Scientist: The target is 2-iminobutanoate/2-iminopropanoate deaminase from Nocardiaceae: MSAPRFPAARHGGGLLFTSGLAAIDPVTMTPSVTDFDEQAAEVFRQLDTALGEAGSTREQVLKLDCYLADRQWFPAWNAAFAAYFPTAAPARTTTVTTLPIDGLLIEIQAIAVAAS

The starting nanobody, numbered sequentially along its chain, is: QVQLVESGGGSVQAGGSLRLSCAASGNTSSLYYMGWFRQGPGKEREGVASIRTDDGRTYYTDSVKGRFTISQDNAKNTIYLQMNSLKPEDTAMYFCAGSSYPGIIGSENFGYAYWGRGTQVTVSS

Backbone model:
């Protein structure tokens, strides 16, 4: 059975919605980097790409959802978040949950203002 | 928009080698990952190898590890796939692919937005 088709991000109503952003190599379907700080940096790099393609900026992110594989990562997540959003931080939710790929430590999803 | 053109396919005896090239043109600064995929007769398309364009880190599927090497020449916006110790099961159409994102978990086309037309590799026993 074929995998479903869906985009990395979608615009509507002046907003950008990203798919889940995660440090996964699409060829192997395994984490592209293994360390938490590297995975967090990778998902923020992906977010920068999605924002740029939509004509948006970090300051225009309104909501960020974060899914951590284990609560031990919460302090490192807080540090990465603060470094990425030194001003104008979005509303935030952080949850601990099993992620869909072994070795994945973090996944994020963002909602931002999009250029019309 | 990005255009990808593969070359270097052909026929080779088992145990032989081939080198595939993929030249990218257009807005290539947006490419974050580039990679090679293949589709054998009657099979689904599968990933072979990928490279992160910013730091050169590479990833391989298990069936090609140790035999295939992906590399890049950023000055030419080109990636390569060196295929050594080829086996009849490596026979497939090989596609170059590129993306502004790493893979999107669960999405058709492995999350890659740009695809070449493919180059045929045939390995005879």

Colleague: All structures and outcomes here are model predictions, not measurements.

Scientist: The first round is Y32F in CDR1, where binder Tyr32 hydrogen-bonds to and rests against target Glu42 and Arg45. What happens?

Colleague: It ranks worse, and the model cannot place it reliably. Phenylalanine lacks only the hydroxyl, so those hydrogen bonds probably matter. The starting design remains the parent sequence.

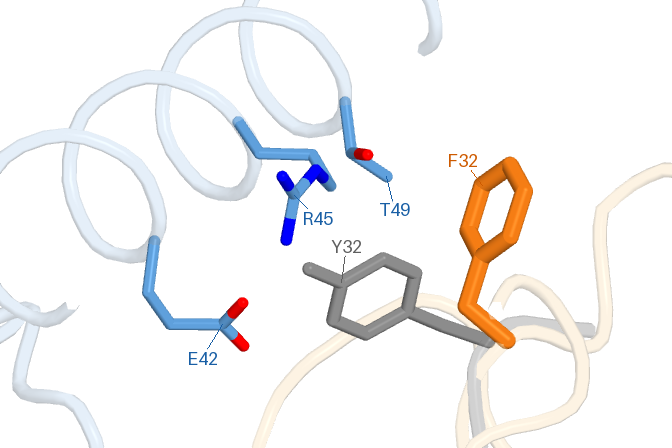
Y32F on the earlier pose near target Glu42 and Arg45, with the old side chain gray, the new orange and target residues blue. Each close-up shows one of several predicted models, with close polar atoms joined by dashes; the description keeps to bonds found in a majority of the models.

Scientist: And Y33W/R52Y/Y101F? Binder Tyr33 touches target Pro26. In CDR2, Arg52 pairs with target Glu42 but lies near like-charged Arg45. In CDR3, Tyr101 contacts target Ala8 and Ala50 and hydrogen-bonds to Glu53.

Colleague: It ranks far worse and is dropped. Losing polar contacts may contribute, but the pose is uncertain and no mutation can be singled out.

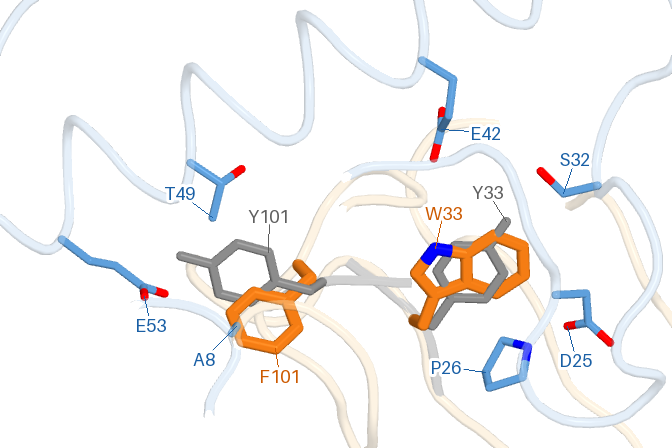
Y101F and Y33W on the earlier pose, near target Ala8, Pro26 and Glu53.

Scientist: What about D54S/S100D/G106I/E108P? Binder Asp54 pairs with target Arg45, and binder Ser100 hydrogen-bonds to target Glu53. In CDR3, Gly106 grazes the target's N-terminal loop, while Glu108 shares a backbone hydrogen bond with its Pro4.

Colleague: The set is predicted to be deleterious, with no dependable pose, and is discarded. Aspartate might repel target Glu53, and proline cannot donate a backbone hydrogen bond, though neither effect is isolated.

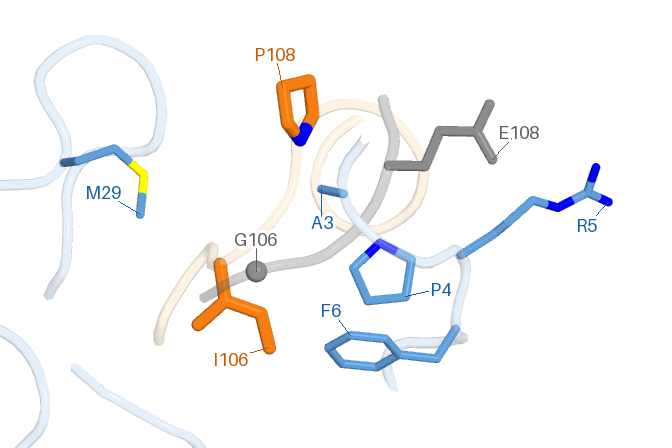
E108P and G106I on the earlier pose, near target Ala3, Pro4 and Arg5.

Scientist: Next is R52Y/Y59F/G103S/Y112L. Binder Arg52 has its mixed charge contacts, and binder Tyr59 lies against target Asp25 and Ser32, hydrogen-bonding to the latter's backbone. In CDR3, Gly103 skims target Ile24 and Pro26, and Tyr112 contacts that proline.

Colleague: This is predicted to bind better and becomes the parent sequence. The pose shifts: binder Tyr52 and Tyr33 hydrogen-bond to target Asp25. Binder Phe59 keeps its packing, Ser103 makes only faint contact, and Leu112 has no steady partner. Relieving repulsion from target Arg45 may help, but the credit belongs to the set.

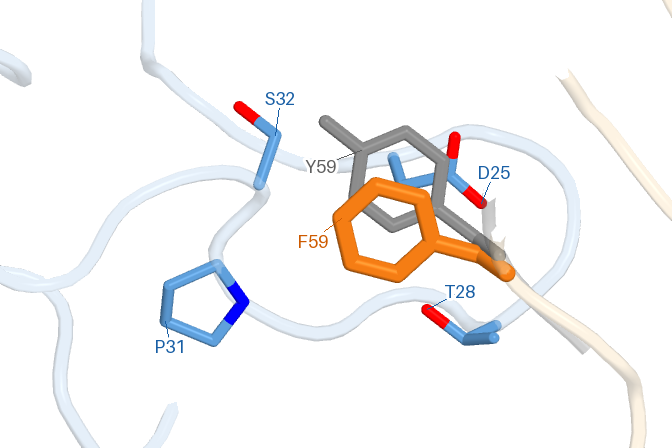
Y59F beside target Asp25 and Ser32.

Scientist: How does F59M/S103G/I105V fare? Binder Phe59 meets target Asp25 and Ser32, binder Ser103 brushes target Gly20 and nearby residues, and binder Ile105 contacts target Ala22 and Ile24.

Colleague: It is predicted to be neutral and isn't kept. Binder Met59 adds target Thr28, and binder Val105 touches target Ile24 and Met29. Binder Tyr32 gains contacts with target Glu42 and Arg45 while binder Tyr101 loses them, perhaps an even trade.

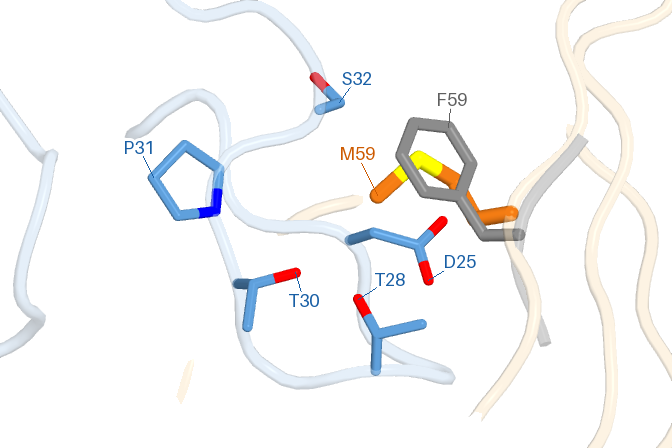
F59M beside target Asp25, Thr28 and Ser32.

Scientist: And F59M alone, replacing the ring against target Asp25 and Ser32?

Colleague: It ranks about the same, so the parent sequence stands. Methionine again reaches target Thr28, and its flexible, nonpolar chain apparently substitutes for the ring.

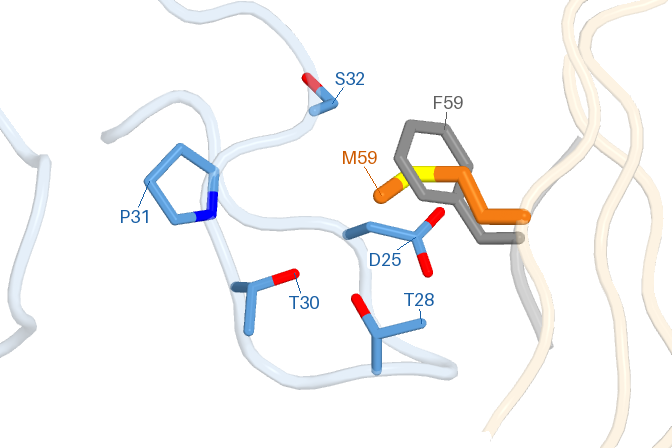
F59M with target Asp25, Thr28 and Ser32.

Scientist: What does R57S do? In CDR2, Arg57 hydrogen-bonds to the target's Ser32 backbone and leans on its Val33.

Colleague: It is far less likely to bind, by the model, and is rejected. No clear pose emerges; serine is probably too short for either contact.

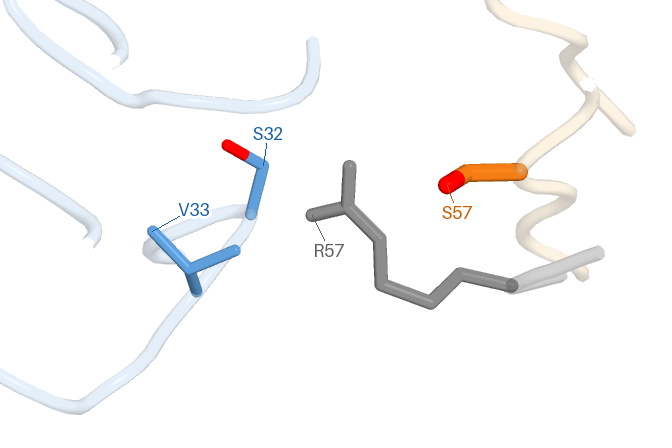
R57S beside target Ser32 and Val33.

Scientist: And Y52H/F59I/S103R/S107T? Binder Tyr52 and Phe59 both engage target Asp25. Binder Ser103 grazes target Ala8, on which binder Ser107 rests.

Colleague: It ranks far worse and is set aside. Arginine may crowd position 103, but with combined changes and an unresolved pose, that is a guess.

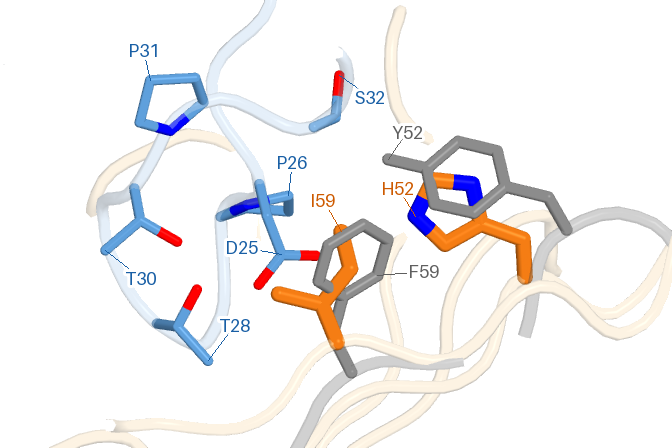
F59I and Y52H near target Asp25 and Ser32.

Scientist: What about I104Y in CDR3, where the isoleucine sits against target Phe6 and Ala8?

Colleague: It is computed to be neutral, and isoleucine stays. Tyrosine contacts target Gly20, Ala22 and Ile24 instead, seemingly exchanging one patch for another.

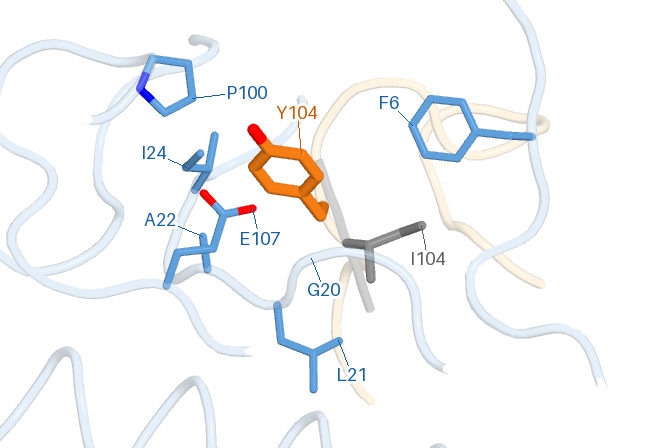
I104Y near target Phe6, Gly20, Ala22 and Ile24.

Scientist: And L112K? Binder Leu112 has no lasting target contact.

Colleague: That is predicted to be beneficial and joins the parent sequence. The pose shifts, the lysine lies against target Glu53, and the binder's Ser100 backbone hydrogen-bonds to target Arg45. A positive charge plausibly suits this acidic spot on the helix.

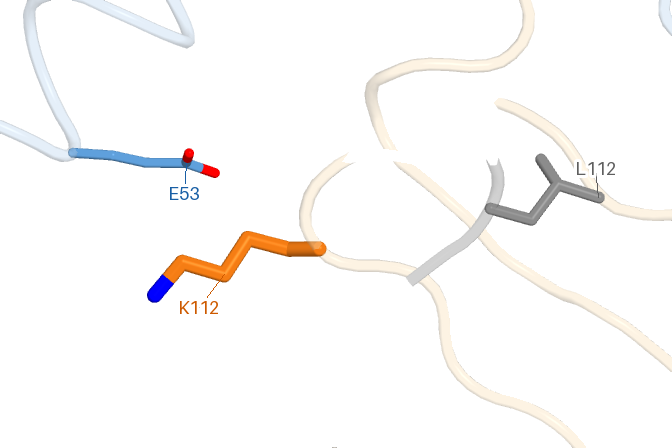
L112K beside target Glu53, with the old binder laid onto the new pose.

Scientist: How about Y33W by itself? Binder Tyr33 rests on target Pro26.

Colleague: It is computed to be unfavorable, so tyrosine stays. Tryptophan still touches the proline, while contacts elsewhere are both gained and lost, leaving no clear explanation.

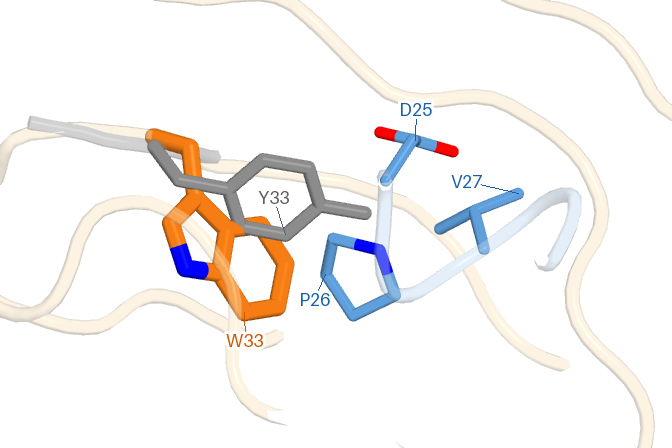
Y33W beside target Asp25, Pro26 and Val27.

Scientist: And Y33Q/Y52I/I105F/N109G? Binder Tyr33 meets target Pro26, and binder Tyr52 hydrogen-bonds to target Asp25. Binder Ile105 and Asn109 lightly touch target Phe6 and Pro7, respectively.

Colleague: It is predicted to bind far worse and is dropped. Its placement is unreliable, but removing both rings from this target loop may be costly.

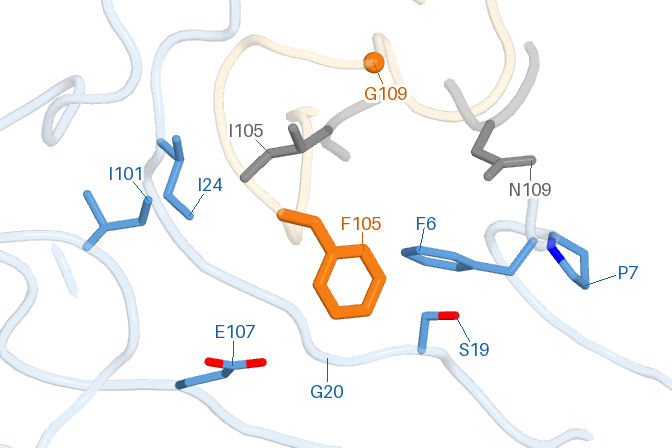
I105F and N109G on the earlier pose, near target Phe6 and Pro7.

Scientist: What does F59Y do? Binder Phe59 now contacts target Asp25, Thr28 and Ser32.

Colleague: It ranks far worse, without a trustworthy pose, so phenylalanine stays. The starting design accommodates tyrosine here, but the shifted interface may leave no room for its hydroxyl.

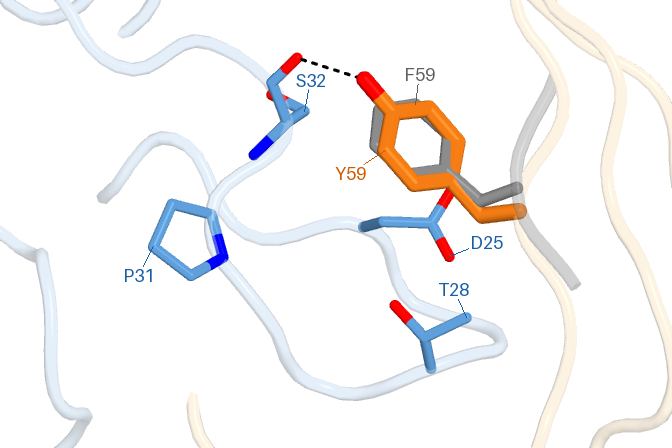
F59Y near target Asp25, Thr28 and Ser32.

Scientist: Next is F59M/S103G/I104Y. Binder Phe59 has those same contacts. Binder Ser103 now hydrogen-bonds to target Gln46 and the backbone of target Ala22 and Ile24, while binder Ile104 touches target Ala8.

Colleague: This ranks far better and becomes the parent sequence. Binder Met59 preserves the packing, and Gly103 gives up the serine's bonds. Binder Tyr104 spreads across target Phe6, Pro7, Ala8 and Ser19 and hydrogen-bonds to the Gly20 backbone. Each mutation appears in an earlier neutral round, so the gain probably depends on their combination or on the pose that accompanies binder Lys112.

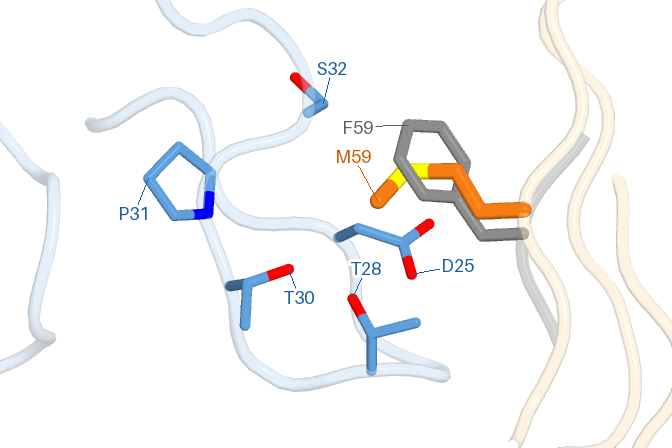
F59M near target Asp25, Thr28 and Ser32.

Scientist: And Y33W/Y104H/N109W/K112Q? Binder Tyr33 touches target Pro26, and binder Tyr104 covers that patch. Binder Asn109 skims target Arg5, and binder Lys112 now forms a salt bridge with target Glu53.

Colleague: It is predicted to be strongly deleterious and isn't kept. Binder Trp33 retains the proline contact, but His104 holds only target Phe6 and Ala8, and binder Trp109 and Gln112 find no stable partners. The lost salt bridge and smaller patch may both contribute.

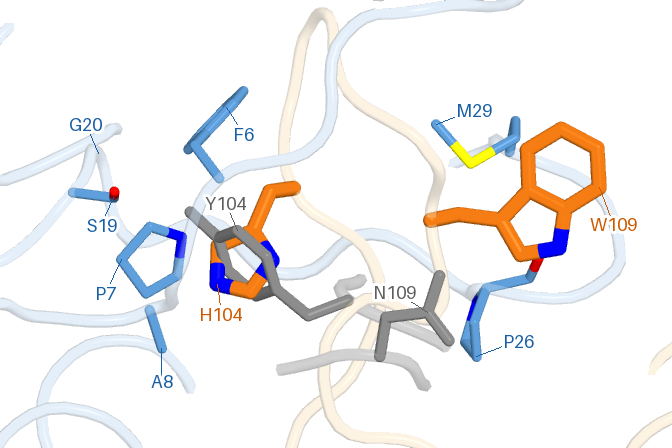
Y104H and N109W near target Phe6, Pro7 and Ala8, with the old binder laid onto the new pose.

Scientist: What about Y104I alone, replacing the tyrosine that spans target Phe6, Pro7, Ala8, Ser19 and Gly20?

Colleague: It is predicted to bind far worse, so tyrosine stays. Isoleucine touches target Phe6, Ser19, Gly20 and Leu21 but loses the hydrogen bond, and binder Phe110 leaves target Pro7. This isolates binder Tyr104 as important in this setting, probably through both ring and hydroxyl.

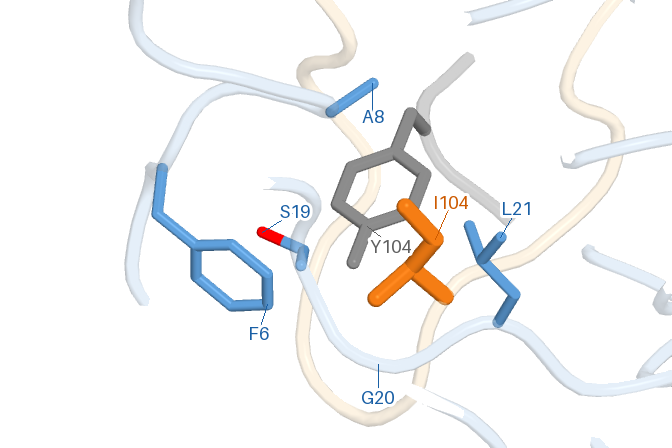
Y104I near target Phe6, Ser19 and Gly20, with the old binder laid onto the new pose.

Scientist: Which design is best overall?

Colleague: The one carrying R52Y/Y59M/I104Y/Y112K, which ranks far better than the start and has a confidently predicted interface: QVQLVESGGGSVQAGGSLRLSCAASGNTSSLYYMGWFRQGPGKEREGVASIYTDDGRTMYTDSVKGRFTISQDNAKNTIYLQMNSLKPEDTAMYFCAGSSYPGYIGSENFGKAYWGRGTQVTVSS

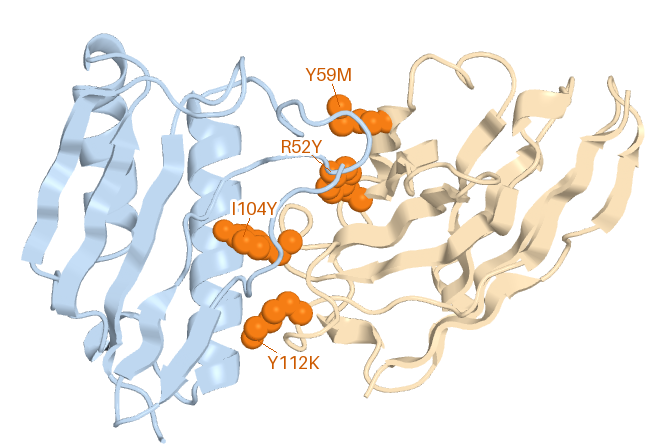
The final complex, with the target pale blue, the binder pale orange and side chains that differ from the start as orange spheres.

Scientist: So what does this target want from a binder?

Colleague: Along the target loop from Asp25 to Val33, the predictions favor binder Tyr33 for packing, Tyr52 for hydrogen bonding, a long Arg57 reaching the backbone, and nonpolar methionine or phenylalanine at 59. Against the target helix, they favor binder Tyr32 and Tyr101, whose hydroxyls meet glutamates, and a positive Lys112 opposite target Glu53. Between target Phe6 and Gly20, they favor binder Tyr104, at least alongside Met59, Gly103 and Lys112.

The single changes they disfavor are Y32F, Y33W, R57S and, once the interface has shifted, F59Y and Y104I. Positions 59 and 104 suggest that the best side chain depends on the rest of the binder.